# Nanobody replacements against a bacterial plasmid maintenance system killer protein

The target was a bacterial plasmid maintenance system killer protein: MITGFGSKTDQDIYDGTNSKHSRKLPNELHEKARRLLDQINASPSLDVLRVPPGNQLQKLGGNLKGFWSLRINDQWRIIFRWKENDAHDVDVTDYH

The starting nanobody, numbered sequentially rather than by an antibody scheme, was: DVQLVESGGGLVQAGGSLRLSCAASGFTFSNAYMYWGRQAPGKGREWVSFISPDGGWIAYASSVKGRFTISRDNAKNTLYLQMNNLKPEDTALYYCAKVNRYSYGKKPNSWGQGTQVTVSS

A model of the two together, with the target as the first chain:
């Protein structure tokens, strides 16, 4: 379950709120981003979240050590920390 | 109000089968991620099986994989768990749960009161 977002932008995308914050993500990507956020919120474990192959679940290193990522496209990802059954610091980010 | 009512539990011998049902009301069942969980005496809750709204994404805990089958009937607002080859360690209170979306001040997932499954050796 998601327990926290990194910013208002992420919250507005998740809620489907059209705002200056949510418009930072290109409109054509909002449906896929919400679908992936719904999967993160619903998944009982990382192993289950890995099953959809298009997700490309990856453990990040370097400055983002402790984060996982799911792919939206070549430019955008959702990053998050995972503990037990919960995701926190969930952030839709430009990651190219 | 969300209501989840489990049924189909009982006493069964090891190797036996049971089919659990969960009648759902108070929400749009066809839009909800659903799961079965269980709680054995003196232990914490654990997830057992998970199913997406359209039934296309299903998962099982390793302890029940190959023995249990989750399904849903969105026309009847009902979630099912077919339990085969039951073992004494499957003895628990079984409950269905609705995944809630994150929201400020929102409660955790909604779940029913459960149905008891007791597997004798």
């Amino acid at each position: 379950m998601i327990t926290g977002f990194g910013s208002k932008t992420d919250q507005d995308i998740y809620d489907g709120t059209n705002s200056k914050h949510s418009r930072k993500l290109p409109n054509e990507l909002h449906e896929k981003a919400r679908r992936l956020l719904d999967q993160i919120n619903a998944s009982p474990s990382l192993d289950v979240l890995r099953v959809p192959p298009g997700n490309q679940l990856q453990k990040l290193g370097g400055n983002l050590k402790g984060f996982w990522s799911l792919r939206i496209n070549d430019q955008w990802r959702i990053i998050f920390r995972w503990k037990e059954n919960d995701a926190h610091d969930v952030d839709v980010t430009d990651y190219h | 109000d969300v209501q989840l009512v489990e049924s189909g539990g009982g006493l069964v011998q090891a190797g036996g089968s049971l089919r659990l049902s969960c009648a759902a009301s108070g929400f749009t069942f066809s839009n909800a991620y659903m799961y079965w969980g269980r709680q054995a005496p003196g232990k914490g809750r654990e997830w057992v099986s998970f199913i997406s709204p359209d039934g296309g994404w299903i998962a099982y805990a390793s302890s029940v994989k190959g023995r249990f089958t989750i399904s849903r009937d969105n026309a009847k607002n009902t979630l099912y768990l077919q339990m085969n080859n039951l073992k004494p360690e499957d003895t628990a209170l079984y409950y269905c749960a609705k995944v809630n979306r994150y929201s400020y001040g929102k409660k955790p997932n909604s779940w029913g009161q459960g149905t008891q499954v007791t597997v004798s050796s």

All structures and outcomes described here were computed, and none was measured in an experiment.

## Y35->R and K106->E

The first mutant combined Y35->R in CDR1 with K106->E in CDR3 and was expected to be a stronger binder than the starting design. Y35 had made no steady contact, whereas the arginine hydrogen-bonded to the backbone of target A42 and rested against P44. Binder Y102 also gained a hydrogen bond to the backbone of target T3, and binder P108 met target M1.

Position 106 made no lasting contact in either form, so arginine was the likelier contributor, though neither replacement was tried alone. Both were carried forward in the new incumbent, the best design so far.

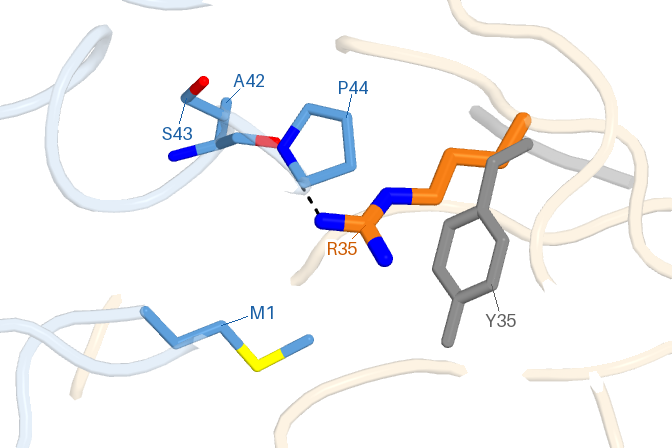
Y35->R is shown near target M1, A42, S43 and P44, with the old side chain gray, the new one orange and target residues blue. Throughout, dashed lines are the polar contacts of just the one model drawn; the text counts only contacts that most of the models share.

## Y33->I

With Y33->I in CDR1, the nanobody was expected to be a weaker binder than the incumbent. Isoleucine kept tyrosine's contact with target A42 and added D38. However, binder R35 left target P44, and binder W57 lost target S43 and its hydrogen bond to the V48 backbone. The branched side chain may have disturbed how its neighbours sat.

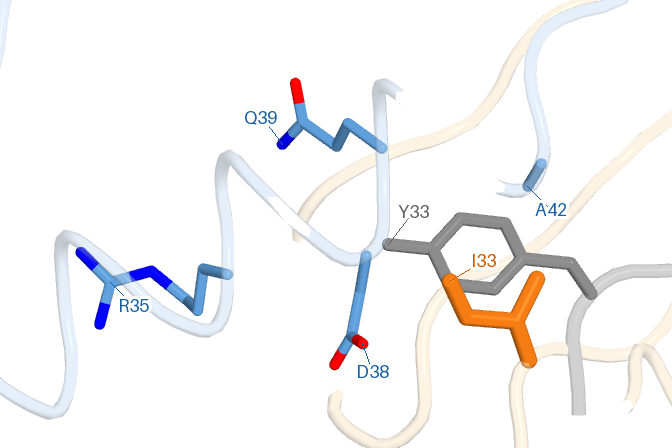
Y33->I is shown with target R35, D38, Q39 and A42.

## R101->F

The CDR3 replacement R101->F was expected to give a far weaker binder. Arginine had formed a salt bridge with target D38 while lying against Y14 and hydrogen-bonding to its backbone. Phenylalanine, which has no charge or side-chain donor, simply leaned on D38. Neighbouring binder Y102 lost its hydrogen bonds to target T3 and Y14, suggesting that arginine also helped position the loop.

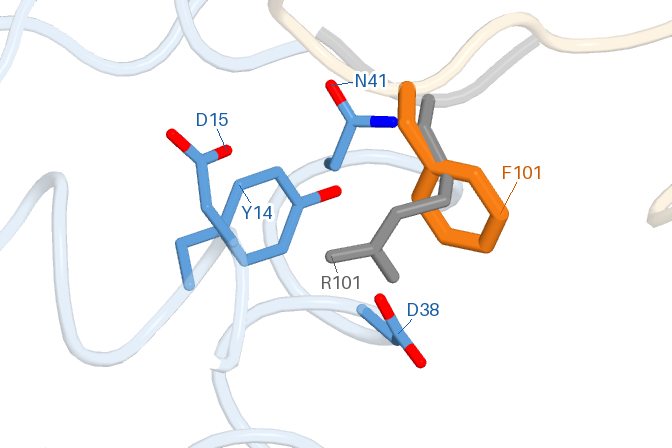
R101->F is shown with target Y14, D15, D38 and N41.

## Y33->Q

The mutant carrying Y33->Q in CDR1 was expected to be a much weaker binder. Tyrosine had covered target A42, but the glutamine mutant could not be placed reliably, so its contacts offered no explanation.

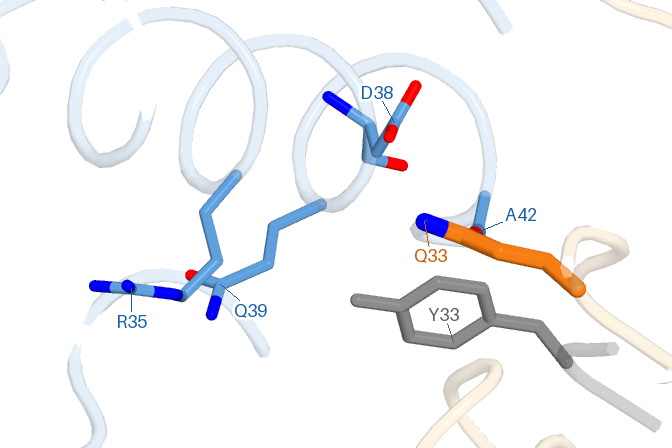
Y33->Q appears beside target R35, D38, Q39 and A42.

## W57->F

In CDR2, W57->F was expected to make a weaker binder. Tryptophan had spread across target Q39, S43, V48, L49, V51 and P52, with a hydrogen bond to the V48 backbone. Phenylalanine reached only Q39, V48 and V51 and formed no such bond. This patch probably favored both the breadth of the indole ring and its NH donor.

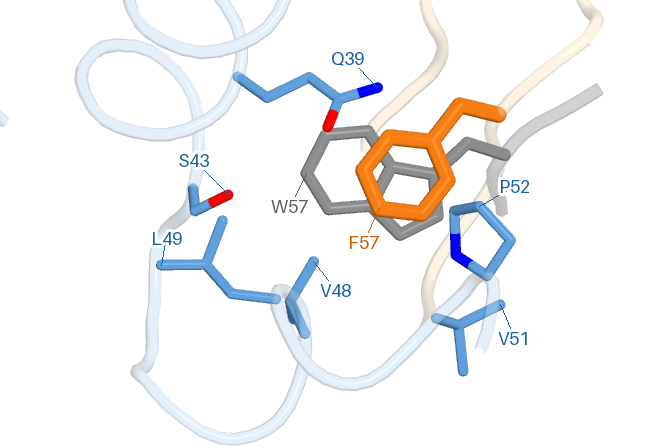
W57->F is shown with target Q39, S43, V48, L49, V51 and P52.

## A59->F and Y102->M

Pairing A59->F in CDR2 with Y102->M in CDR3 was expected to produce a weaker binder. F59 added target V51 to alanine's contact with V48. Y102 had lain against target I2, T3, F5 and Y14, hydrogen-bonding to T3 and Y14, whereas methionine met only M1. Despite some gains elsewhere, binder F50 and W57 also lost contacts. Removing tyrosine was a plausible cause, but the two effects could not be separated.

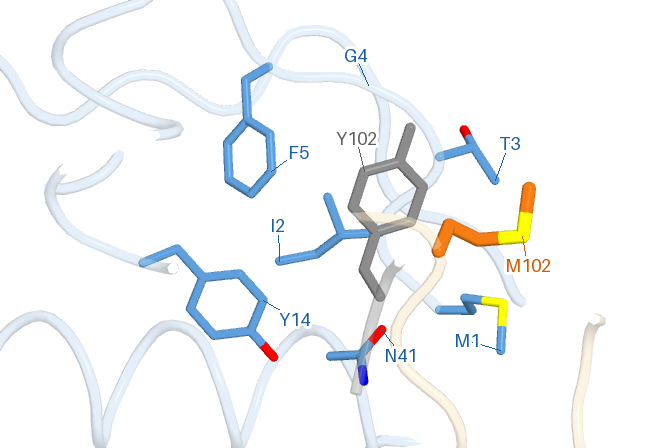
Y102->M is shown with target M1, I2, T3, F5 and Y14.

## F50->H

A weaker binder was expected from F50->H in CDR2. Phenylalanine had touched target A42, P44 and V48. Histidine kept the first two and added a hydrogen bond to the A42 backbone. Binder W57 moved its hydrogen bond from the backbone of target V48 to that of V51 and lost P52. Histidine's new bond may not have repaid the cost of taking a polar ring out of water.

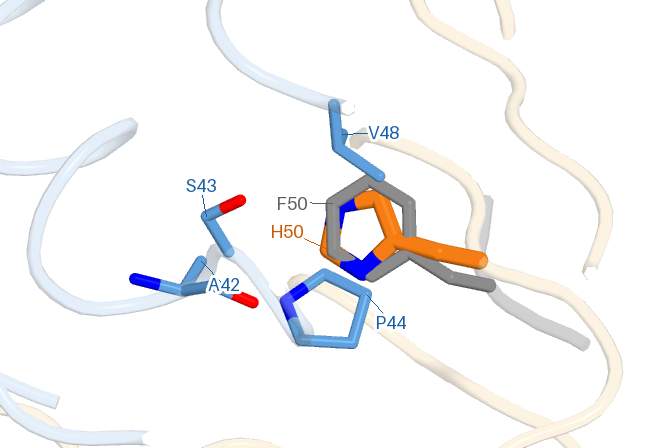
F50->H appears beside target A42, S43, P44 and V48.

## R101->K

After R101->K in CDR3, the mutant was expected to be about as strong a binder as the incumbent. Lysine reproduced the salt bridge with target D38, the contact with Y14 and the hydrogen bond to its backbone. A long, positively charged side chain therefore seemed sufficient. With no clear gain, arginine stayed.

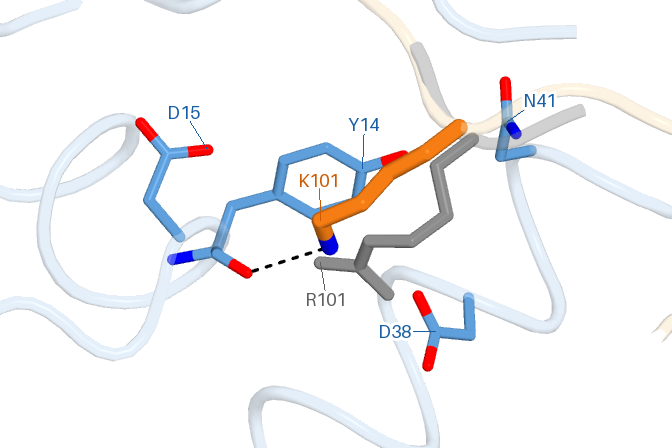
R101->K is shown with target Y14, D15, D38 and N41.

## F50->I and Y102->W

Together, F50->I in CDR2 and Y102->W in CDR3 were expected to leave binding strength essentially unchanged. Isoleucine retained only target A42 among phenylalanine's partners. Tryptophan covered the same target residues as tyrosine plus M1, kept the backbone hydrogen bond to Y14, and bonded to the I2 backbone in place of T3. The tie could have reflected either two neutral replacements or opposing effects, and the incumbent remained.

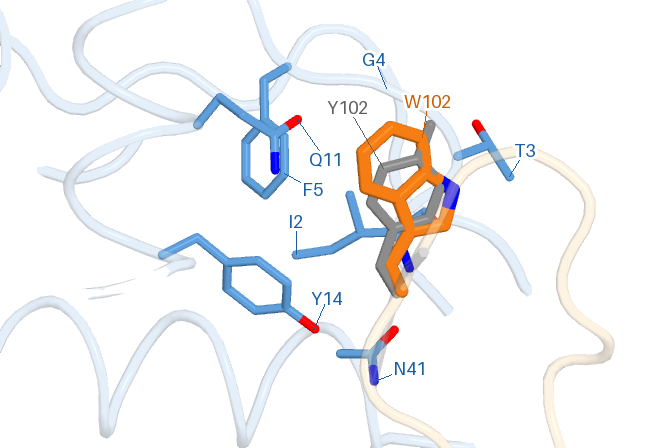
Y102->W is shown with target I2, T3, F5 and Y14.

## R35->W and Y102->V

The mutant with R35->W in CDR1 and Y102->V in CDR3 was expected to be a weaker binder. Tryptophan lost arginine's hydrogen bond to target A42 and only grazed P44. Valine, much shorter than tyrosine, just brushed target I2, Y14 and N41. A new hydrogen bond from binder S103 to target D15 apparently did not compensate. Either replacement, or both, could have been responsible.

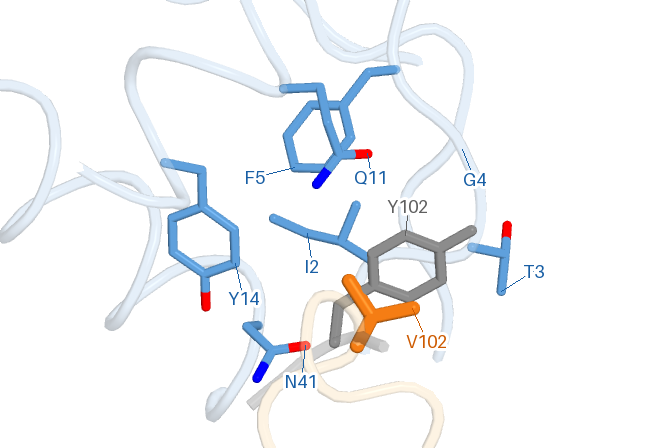
Y102->V appears beside target I2, T3, F5, Y14 and N41.

## R101->Q

R101->Q in CDR3 was expected to yield a weaker binder. Glutamine hydrogen-bonded to target Y14 and D38, but its neutral amide could not replace the salt bridge. Hydrogen bonding seemed to supply only part of what a positive side chain offered here.

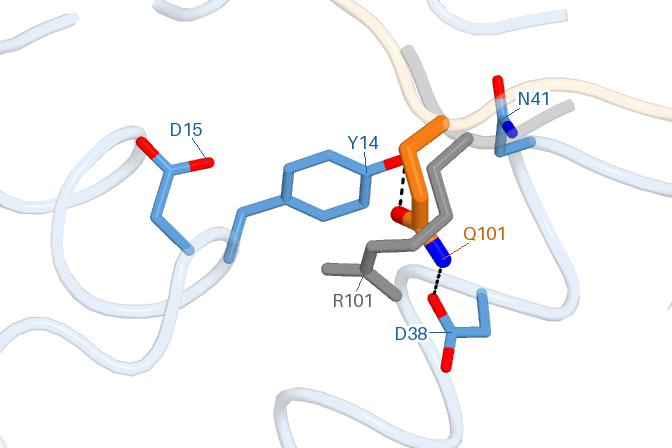
R101->Q is shown with target Y14, D15, D38 and N41.

## R101->E

Reversing the same charge with R101->E was expected to make the nanobody a weaker binder. Glutamate lost arginine's contacts with target Y14 and D38 and scarcely reached N41, plausibly because D38 repelled it. Binder R35 gained a hydrogen bond to the backbone of target S43, but binder Y102 lost its bond to T3, and binder P108 left target M1.

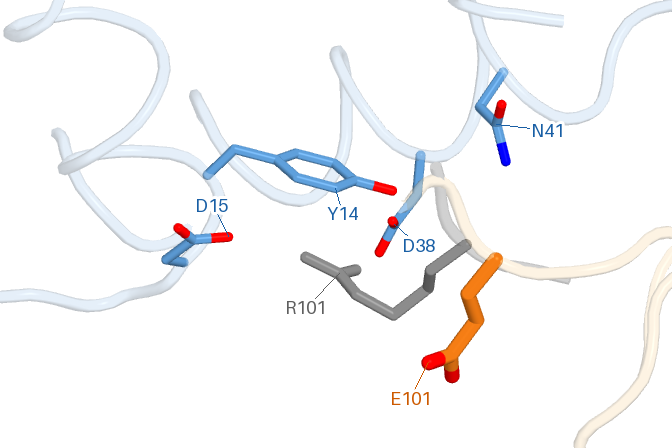
R101->E appears beside target Y14, D15, D38 and N41.

## F50->I

On its own, F50->I in CDR2 was expected to give a stronger binder, and this mutant became the incumbent. Isoleucine kept target A42 while giving up P44 and V48. Binder Y33 gained target D38, binder R35 lost target P44, and binder W57 left target S43 and shifted its hydrogen bond from the V48 backbone to V51.

These contacts did not readily explain the gain, although a smaller nonpolar residue may have let the surfaces settle better. Since adding Y102->W to this replacement had only tied with the previous incumbent, that tryptophan had probably cancelled the benefit.

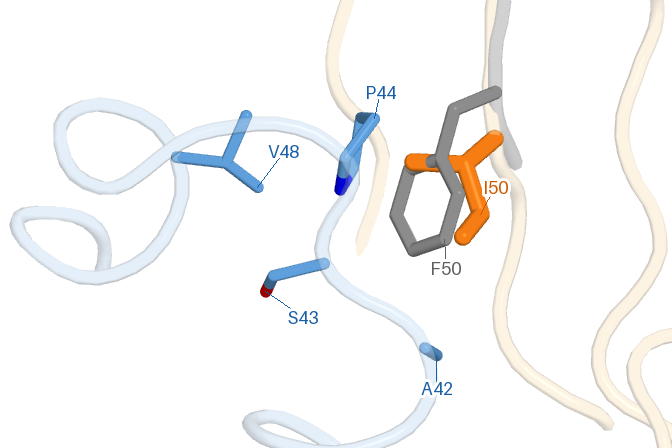
F50->I is shown with target A42, S43, P44 and V48.

## R101->M

A far weaker binder was expected from R101->M in CDR3. Methionine made only glancing contact with target Y14, D38 and N41, without arginine's salt bridge or hydrogen bond. As with phenylalanine, binder Y102 lost its bonds to both target T3 and Y14. That shared loss may explain why the two nonpolar replacements cost even more than glutamate, which spared the Y102 bond to Y14.

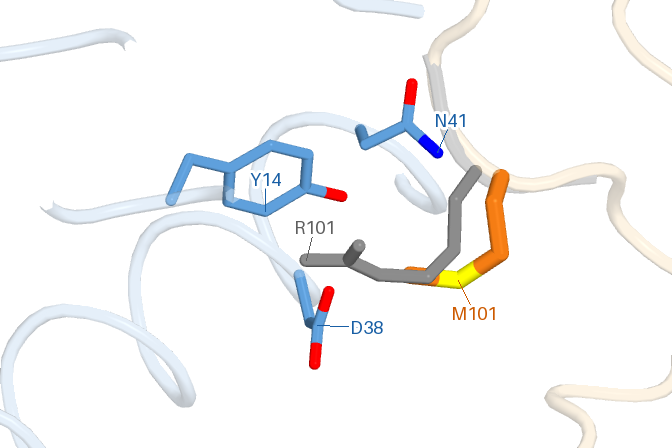
R101->M is shown with target Y14, D38 and N41.

## N109->L

With N109->L in CDR3, the mutant was expected to be a stronger binder and took over as incumbent. Asparagine had no steady partner, whereas leucine settled against target M1, a reasonable match between two hydrophobic side chains. Binder R35 also regained target P44, and binder Y102 reached target G4. The replacement appeared to extend the interface while preserving its hydrogen bonds.

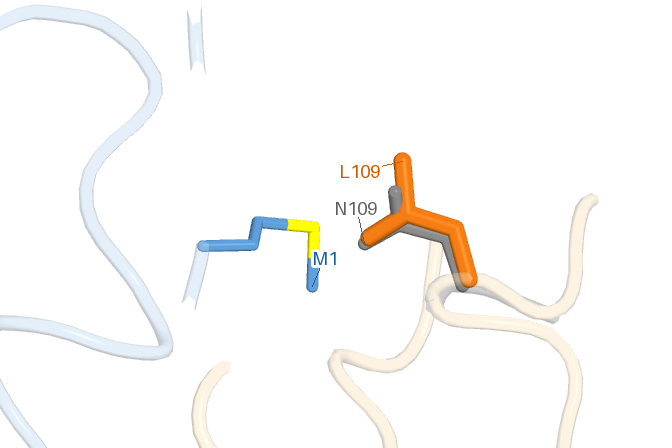
N109->L appears beside target M1.

## V99->F and Y102->T

The CDR3 pair V99->F and Y102->T was expected to produce a weaker binder. Phenylalanine, like valine, touched only target A42. Threonine exchanged tyrosine's broad contacts for a hydrogen bond to the backbone of target I2. Binder S103 and Y104 picked up target D15, but binder R35 lost target A42 and P44, and binder L109 lost M1. Crowding at position 99 and the missing ring at 102 were both possible causes.

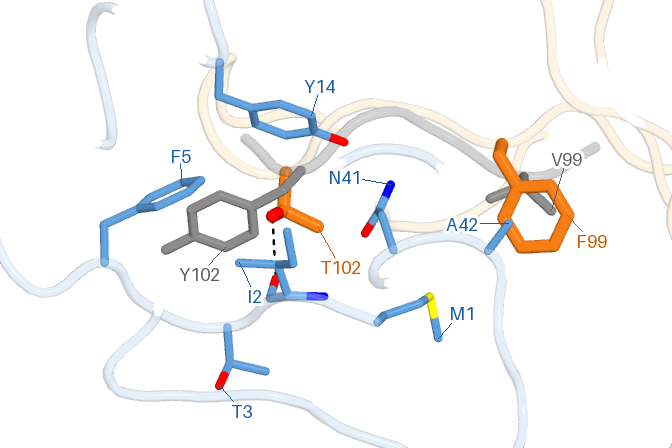
Y102->T and V99->F are shown with target M1, I2, T3, F5, Y14, N41 and A42.

## The final design and what the predictions favored

The best design carried Y35->R, F50->I, K106->E and N109->L and was expected to be a far stronger binder than the starting nanobody, with a confidently modelled interface.

Its sequence was: DVQLVESGGGLVQAGGSLRLSCAASGFTFSNAYMRWGRQAPGKGREWVSIISPDGGWIAYASSVKGRFTISRDNAKNTLYLQMNNLKPEDTALYYCAKVNRYSYGEKPLSWGQGTQVTVSS

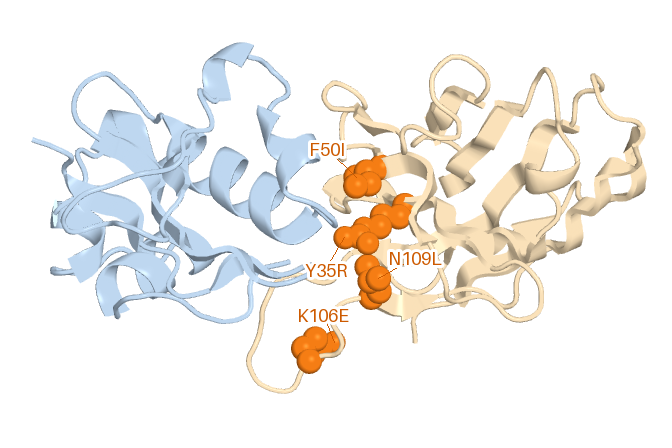
The whole final complex is shown with the target pale blue, the binder pale orange and the side chains that differ from the start as orange spheres.

In CDR3, the predictions favored arginine or lysine at binder position 101, facing target D38 and the Y14 backbone. Beside it they favored Y102, lying across target I2 through F5 and Y14, and a hydrophobic L109 against target M1.

Around target A42 and P44, they favored binder Y33, the compact nonpolar I50 and probably R35, whose effect was never separated from E106. Binder W57 supplied a broad ring and a hydrogen-bond donor near target Q39, V48 and V51. Binder W47, A59, V99, N100 and P108 completed the interface, but none was varied alone.

The replacements to avoid most, by these predictions, were nonpolar residues at 101 and glutamine at 33. Also disfavored were glutamine or glutamate at 101, isoleucine at 33, histidine at 50 and phenylalanine at 57. Every mutant without an aromatic ring at 102 was expected to be a weaker binder too, although each carried a second replacement.